The binder, an antibody Fv, covered two adjoining patches on a DUF3223 domain-containing protein from Enterobacterales. One was a helical face with exposed leucines among polar and acidic side chains. The other comprised the N-terminal strands, the turn between them and the charged C-terminal tail.

Target sequence: MVYIVADKFYSTKEEIKIEAQRILNKSVMGSKIEGDDYLFLLSLFQNHSEWENKSKGGFSEIITGKASHGTTCFYLKKERNLEDISFIHAIKCLKPKKE

Starting design: VH: QVQLVQSGAEVKKPGASVKVSCKASGYIFTNVFINWVRQAPRQGLEWMGMILLNYPYTRYAQKFKDRVTMTRDTSTSTVYMELSSLRSEDTAVYYCARKELNSIPQALDYWGQGTLVTVSS VL: DIVMTQTPLSLSVTPGQPASISCRSSESLVNKKGYTMLYWYLHKPGQPPQLLIYLVSNRFSGVPDRFSGSGSGTDFTLKISRVEAEDVGVYYCMQNLQYPYTFGGGTKVEIK

Predicted structure:
């Protein structure tokens, strides 16, 4: 059994959490996520149970921003607002594939 | 079944641009890359880059990055590859090929029929 | 860029006899999880390339079991246990461990 996020293979959800946290930590507040980091997060977030609702109407970027308690989290940047999205929850929803 | 249907053959002069289309049909349209691979006469296969069909992500081979632009129209399930500043060595058959994101094979599994682009003066 | 080298350049095979094609990569094709990102394609006359083998040894859907792949690290082999007329074409190995994806130079298989 293996987890697949984008074009990368992972043995455990903890490895995926470490990668998502690395992207979050290196991001400048409010800046857009680019390149392979964007692809990773896009792929991961599609497993989120609320993905269809949160992505409804489209979005232009994935950015970082401040949550209500001052912690940093990811947002989908929409035309008129920002939609928060949890990578922890997305990982919880992630299902393995048979090798 | 999955099909990729490409636009027809083109004849161009050096310095011009060409835009080749690749229309996807069949069961799966989301979470796929469309890759572009070309073959010049008596040459092997050369990967040019890829575009994610439903989201804003592209990657170009370094050799082509200054001359290639890949775009998409999700309403028609179509991607486009535009190659500018054409030279005679760009004469080739251009293929689109699918790679499914989040899959174990990670393979170019289905290919379009190819588009001959001829660049001659 | 990862260079993919195929031998032989061409093969002329009596129908029903085996064929073997070698592919060598300039770097290991093994990813962090231990998968080896090596693929085989057949380019038949008048058709687009078609996937034969993925991840070294797995036959793609619809590929006859006379095709088999093997190898590890940097050395890979495609075997056809009994060559048939429909197997004529150019065979390519390919890697997608790193960008750009790269193909071998091809091996032309003919019936004599």
């Amino acid at each position: 059994m293996v987890y697949i996020v984008a074009d990368k293979f992972y043995s455990t959800k903890e490895e995926i959490k470490i990668e998502a946290q690395r992207i979050l930590n290196k991001s400048v507040m409010g800046s857009k996520i680019e390149g392979d980091d964007y692809l990773f997060l896009l792929s991961l977030f599609q497993n989120h149970s609320e993905w269809e609702n949160k992505s409804k109407g489209g979005f232009s970027e994935i950015i970082t921003g401040k949550a209500s308690h001052g912690t940093t989290c990811f947002y989908l940047k929409k035309e008129r607002n920002l939609e928060d999205i949890s990578f922890i929850h997305a990982i919880k929803c992630l299902k393995p594939k048979k090798e | 079944q999955v099909q990729l249907v490409q636009s027809g053959a083109e004849v161009k002069k050096p310095g011009a641009s060409v835009k080749v289309s690749c229309k996807a049909s069949g069961y799966i349209f989301t979470n796929v890359f469309i890759n572009w691979v070309r073959q010049a006469p008596r040459q092997g296969l050369e990967w040019m880059g890829m575009i994610l069909l439903n989201y804003p992500y592209t990657r170009y081979a370094q050799k082509f990055k200054d001359r290639v632009t890949m775009t998409r129209d999700t309403s028609t399930s179509t991607v486009y590859m535009e190659l500018s500043s054409l030279r005679s060595e760009d004469t080739a058959v251009y293929y689109c090929a699918r790679k499914e994101l989040n899959s174990i094979p990670q393979a170019l599994d289905y290919w379009g029929q190819g588009t001959l682009v001829t660049v001659s003066s | 860029d990862i260079v993919m080298t195929q031998t032989p350049l061409s093969l002329s095979v009596t129908p029903g006899q085996p064929a073997s094609i070698s592919c060598r990569s300039s770097e290991s094709l093994v990813n962090k999880k231990g998968y080896t990102m090596l693929y085989w394609y057949l380019h038949k006359p008048g058709q687009p390339p078609q996937l034969l083998i993925y991840l070294v040894s797995n036959r793609f859907s619809g590929v006859p079991d006379r095709f088999s792949g093997s190898g590890s690290g940097t050395d890979f082999t495609l075997k056809i246990s009994r060559v048939e007329a429909e197997d004529v074409g150019v065979y390519y190995c390919m890697q997608n461990l790193q960008y750009p994806y790269t193909f071998g130079g091809g091996t032309k298989v003919e019936i004599k």

All structures and effects described here came from structure prediction, and none was measured. Residues were numbered sequentially along each chain, not by an antibody scheme. Each mutant was built on and compared with the reference, the best design up to that point.

The first mutant combined light-chain Tyr35→Thr + Tyr99→Pro. Tyr35, in CDR-L1, lay against target Phe9 and hydrogen-bonded to target Glu99, while Tyr99, in CDR-L3, hydrogen-bonded to target Asp7. Computed binding went down. The threonine still reached Phe9, but the proline made no lasting contact. Losing both bonds to acidic residues was a likely cause, although the edits were not separated.

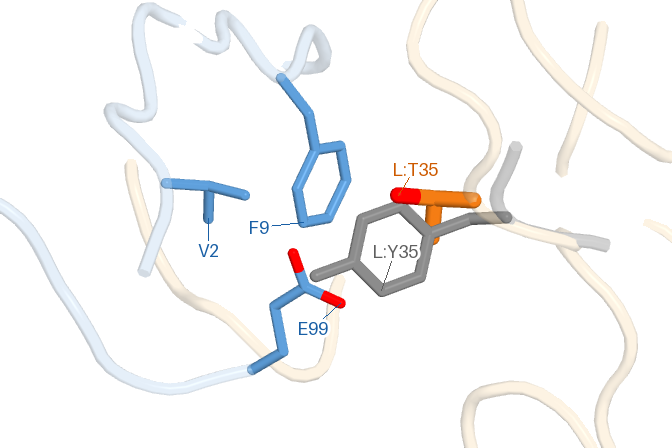
Light-chain Tyr35→Thr, with the old side chain in gray, the new one in orange and target Val2, Phe9 and Glu99 in blue. In every panel, a dashed line is a polar contact in that particular model; a bond that most other predictions lack is treated as absent in the text.

Heavy-chain Tyr55→Phe altered a CDR-H2 ring that rested on target Leu42, Gln46, Trp51 and Phe59. The edit was predicted to be neutral and was not kept. Phenylalanine retained only Leu42 and Phe59, suggesting that this hydrophobic pair mattered more than anything the hydroxyl reached.

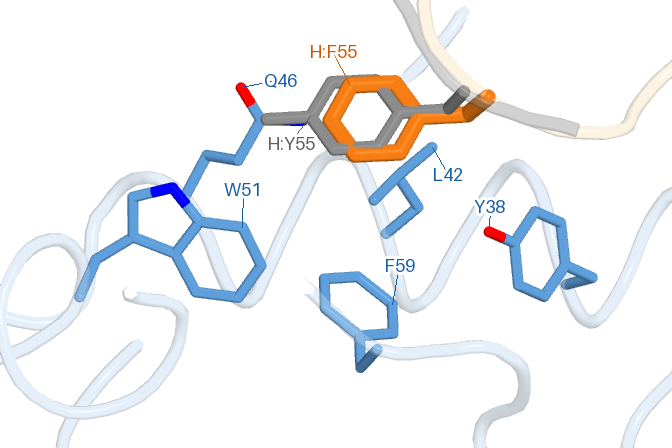
Heavy-chain Tyr55→Phe beside target Leu42, Gln46, Trp51 and Phe59.

Heavy-chain Ser103→Tyr + light-chain Tyr35→Leu replaced a CDR-H3 serine that grazed target Ile4 and the tyrosine that met target Phe9 and Glu99. This pair was predicted to be strongly deleterious. The new tyrosine made little more of Ile4, and the leucine kept both neighbors but could not hydrogen-bond to Glu99. The lost light-chain ring and hydroxyl, or added bulk in CDR-H3, may have contributed, but the contacts did not explain so large a drop.

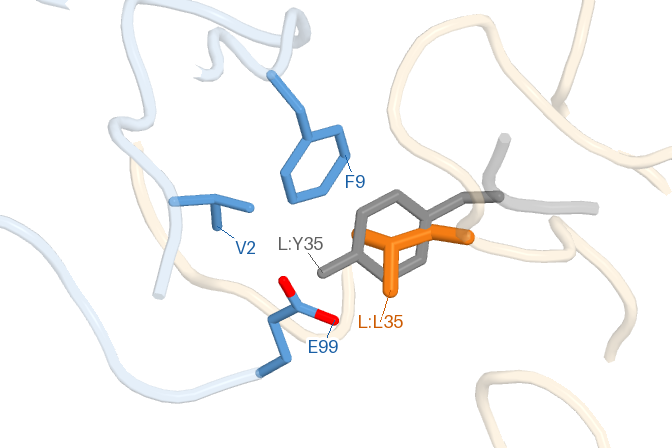
Light-chain Tyr35→Leu with target Val2, Phe9 and Glu99.

Heavy-chain Arg59→Ala shortened a CDR-H2 residue that formed a salt bridge with target Asp36. Computed binding fell, leaving the starting design as the reference. Alanine had no stable partner and no other contact changed, so the charge pair probably accounted for the difference.

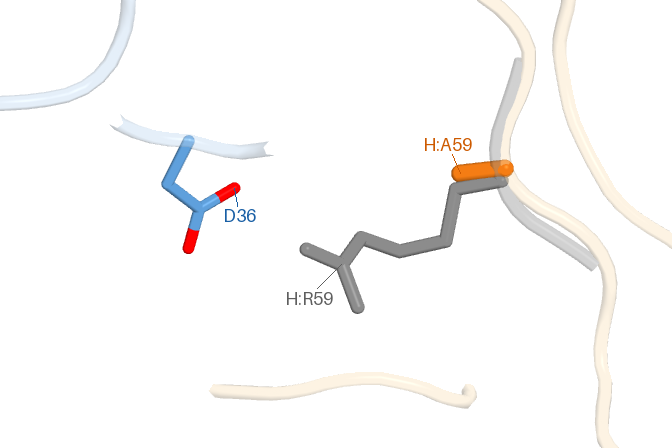
Heavy-chain Arg59→Ala with target Asp36.

In CDR-H3, heavy-chain Asn102→Leu replaced a residue that hydrogen-bonded to target Ser43 and the backbone of target Ala6. The predicted effect was neutral. Those bonds disappeared, and a backbone hydrogen bond to target Lys97 formed, perhaps in compensation.

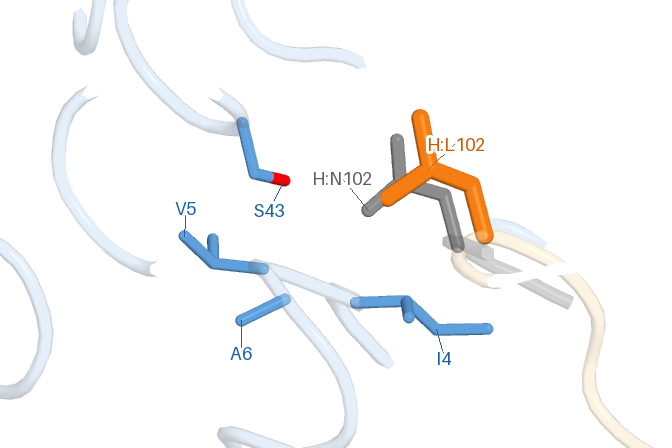
Heavy-chain Asn102→Leu among target Ile4, Val5, Ala6 and Ser43.

Heavy-chain Asn102→Ile started from the same asparagine, with its bonds to target Ala6 and Ser43. Computed binding hardly moved, and asparagine stayed. Isoleucine leaned on target Ile4 instead, apparently trading polar contacts for nonpolar contact of similar worth.

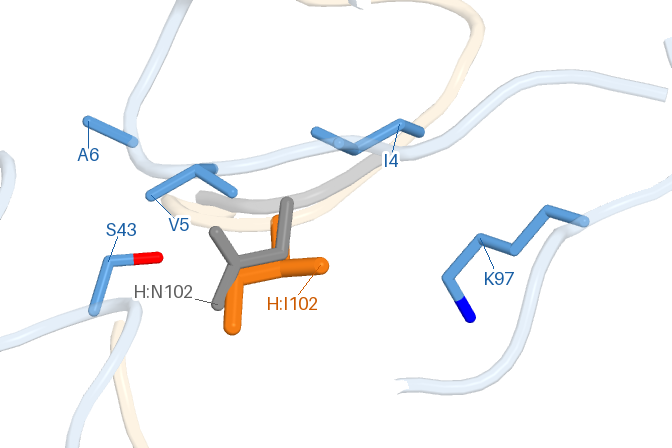
Heavy-chain Asn102→Ile among target Ile4, Val5, Ala6, Ser43 and Lys97.

Light-chain Lys33→Ala shortened a CDR-L1 side chain that ran along target Phe9, Tyr10 and Ser11 and hydrogen-bonded to the serine. Computed binding went up, and this mutant became the reference. Alanine still touched Phe9 and Tyr10. Heavy-chain Asn102 gained a backbone bond to target Lys97, but that had also appeared in deleterious mutants. More plausibly, holding a flexible, charged lysine against this strand had cost more than its hydrogen bond returned.

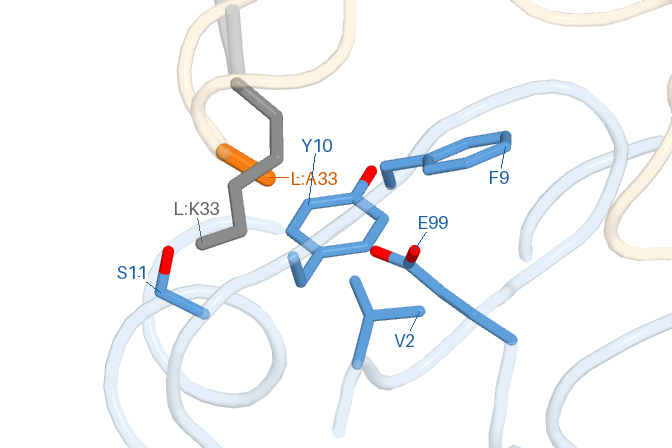
Light-chain Lys33→Ala beside target Phe9, Tyr10 and Ser11.

Heavy-chain Tyr57→Phe + Arg59→Lys changed two CDR-H2 partners of target Asp36, which took a hydrogen bond from the tyrosine and a salt bridge from the arginine. Together the edits were predicted to be neutral, and neither was retained. Phenylalanine lost Asp36 but remained on target Gly35 and Leu39, while lysine preserved the salt bridge. Given the alanine result, positive charge at heavy-chain position 59 seemed to be the important feature.

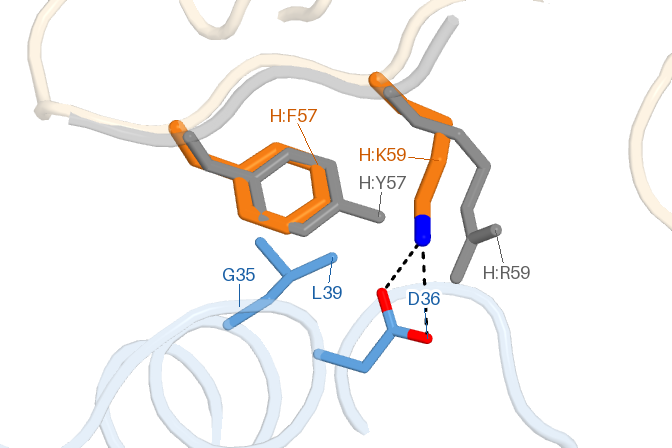
Heavy-chain Tyr57→Phe + Arg59→Lys with target Gly35, Asp36 and Leu39.

Heavy-chain Pro105→Glu concerned a CDR-H3 residue with no persistent target contact. It was predicted to be beneficial and was carried forward. Glutamate did not engage the target either, but neighboring heavy-chain Ile104 exchanged target Ile4 for Val2 and Phe9. Direct contacts offered no explanation; a freer loop backbone or long-range attraction to the lysines of the target's tail may have been responsible.

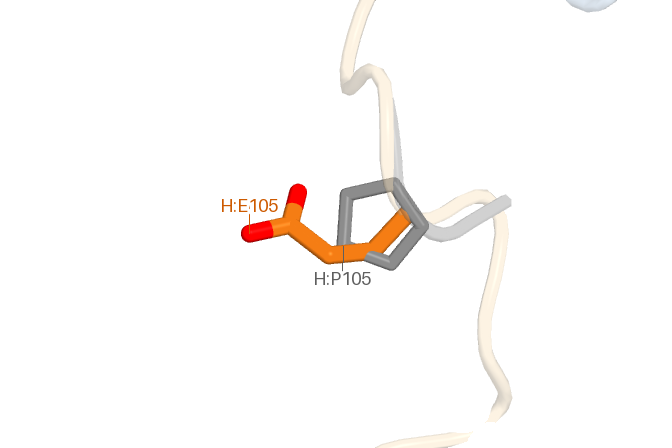
Heavy-chain Pro105→Glu, with no target residue near enough to be drawn.

In CDR-L2, light-chain Leu55→Arg replaced a residue that only brushed target Glu99. Computed binding stayed level, so the reference stood. Arginine formed a salt bridge with Glu99 and reached target Phe9, but restraining a long side chain against a possibly mobile tail may have offset these gains.

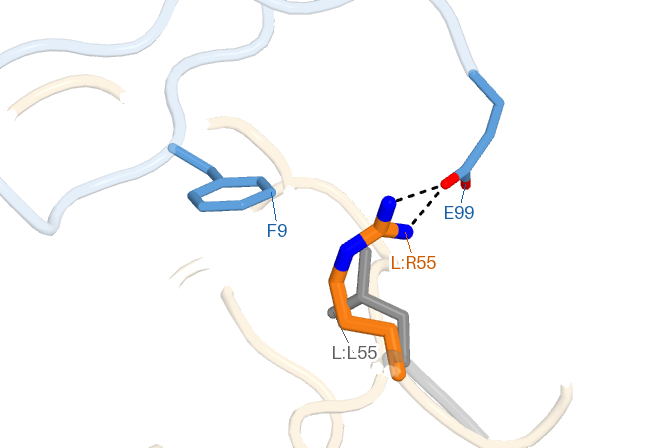
Light-chain Leu55→Arg with target Phe9 and Glu99.

Heavy-chain Ile104→Leu changed the branching of a side chain that by then touched target Val2, Phe9, Lys97, Lys98 and Glu99. The swap was predicted to be neutral and was set aside. Leucine kept only Phe9 and Glu99, which implied that the other contacts contributed little.

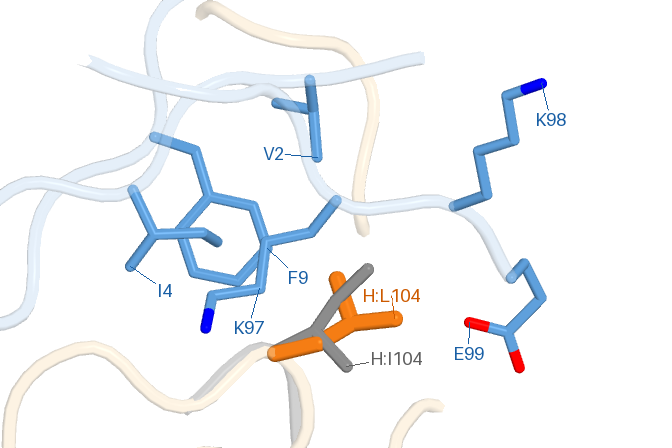
Heavy-chain Ile104→Leu among target Val2, Ile4, Phe9, Lys97, Lys98 and Glu99.

Heavy-chain Asn54→Gly + Asn102→Asp paired a CDR-H2 position lacking any regular contact with the asparagine bonded to target Ala6, Ser43 and Lys97. Computed binding rose, and both edits entered the reference. The aspartate lay against target Ile4 and Val5, hydrogen-bonded to the backbone of target Ala6 and Asp7, and kept the bonds to Ser43 and Lys97. Target Asp7 lost its bond to light-chain Tyr99 but gained a salt bridge with heavy-chain Lys99 and a hydrogen bond with heavy-chain Gln106. A carboxylate is a good acceptor for the backbone amides of a turn, and the lysine may have eased repulsion between the two nearby aspartates. The glycine made no stable contact but could have relaxed its loop, so neither edit could be credited alone.

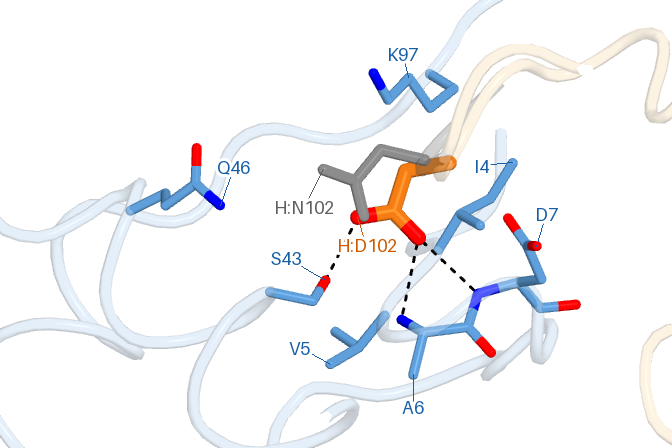
Heavy-chain Asn102→Asp among target Ile4, Val5, Ala6, Asp7, Ser43 and Lys97.

Heavy-chain Leu101→Lys altered a CDR-H3 residue seated on target Ala6 and Leu39. Computed binding was essentially unchanged, and leucine remained. Lysine hydrogen-bonded to target Ser43 and Gln46 instead, and heavy-chain Tyr55 also gained a bond to Gln46. These polar contacts along the helix appeared to balance the lost packing.

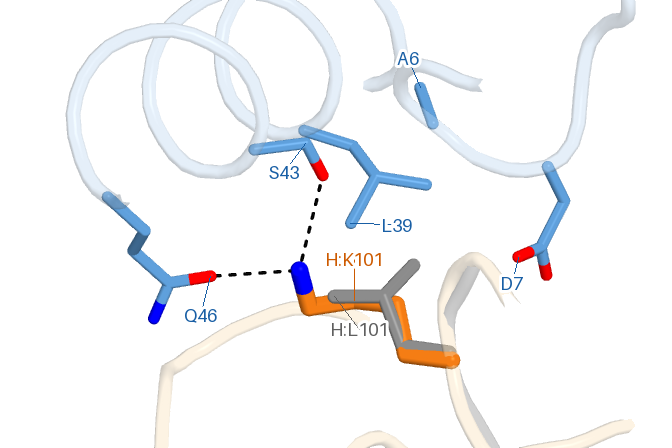
Heavy-chain Leu101→Lys with target Ala6, Leu39, Ser43 and Gln46.

Heavy-chain Tyr55→Trp enlarged the ring that, in this reference, lay on target Leu42 and Phe59. The mutant was predicted to be neutral and was not adopted. Tryptophan added contact with target Trp51, but as with phenylalanine, covering Leu42 and Phe59 seemed sufficient.

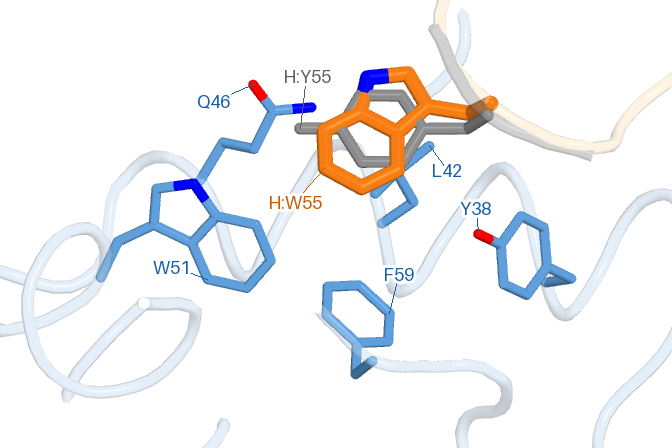
Heavy-chain Tyr55→Trp beside target Leu42, Trp51 and Phe59.

Light-chain Ala33→Val enlarged a residue that now touched only target Phe9. Computed binding held steady, and alanine was kept. Valine also reached target Val2, Tyr10 and Ser11, while light-chain Asn31 lost Phe9. Tolerance of the extra bulk suggested that the original lysine had been disfavored for its charge or length.

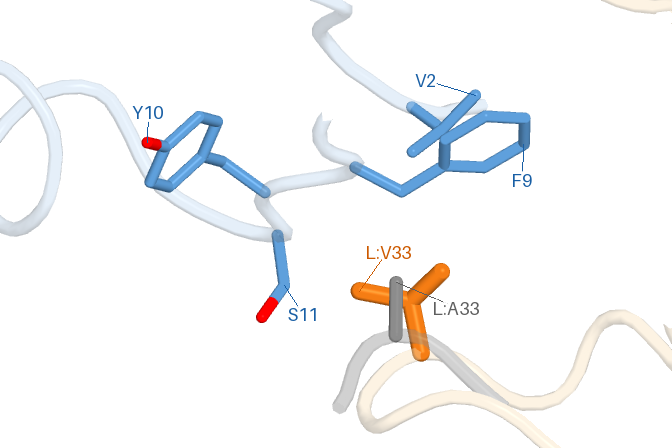
Light-chain Ala33→Val with target Val2, Phe9, Tyr10 and Ser11.

The best-ranked design of the series carried heavy-chain Asn54→Gly + Asn102→Asp + Pro105→Glu and light-chain Lys33→Ala. Its computed binding was far above that of the starting design, and its interface was predicted with confidence.

Final design: VH: QVQLVQSGAEVKKPGASVKVSCKASGYIFTNVFINWVRQAPRQGLEWMGMILLGYPYTRYAQKFKDRVTMTRDTSTSTVYMELSSLRSEDTAVYYCARKELDSIEQALDYWGQGTLVTVSS VL: DIVMTQTPLSLSVTPGQPASISCRSSESLVNKAGYTMLYWYLHKPGQPPQLLIYLVSNRFSGVPDRFSGSGSGTDFTLKISRVEAEDVGVYYCMQNLQYPYTFGGGTKVEIK

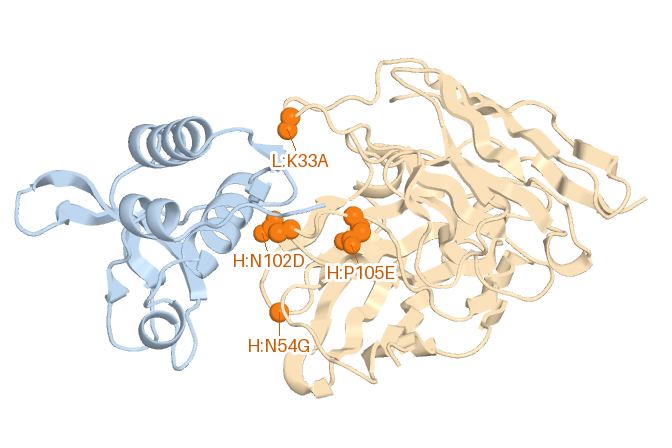
The final complex, with the target in pale blue, the binder in pale orange and side chains that differ from the start as orange spheres.

On the helical face, the predictions favored a positive residue at heavy-chain position 59, opposite target Asp36. They accepted any of the aromatic rings tried at heavy-chain position 55, over target Leu42 and Phe59, while heavy-chain Phe33, Tyr57 and Leu101 covered target Leu39. At the turn, they favored heavy-chain Asp102, tested only together with Gly54, with heavy-chain Lys99 and Gln106 engaging target Asp7. They also preferred glutamate to proline at heavy-chain position 105. Around target Phe9, which heavy-chain Ile104 and light-chain Asn31, Tyr35 and Met37 enclosed, they favored a small nonpolar side chain at light-chain position 33. They weighed against lysine there, against removing the charge facing Asp36, and against both double mutants that replaced light-chain Tyr35. Extra contacts from larger side chains were not in themselves enough to raise computed binding.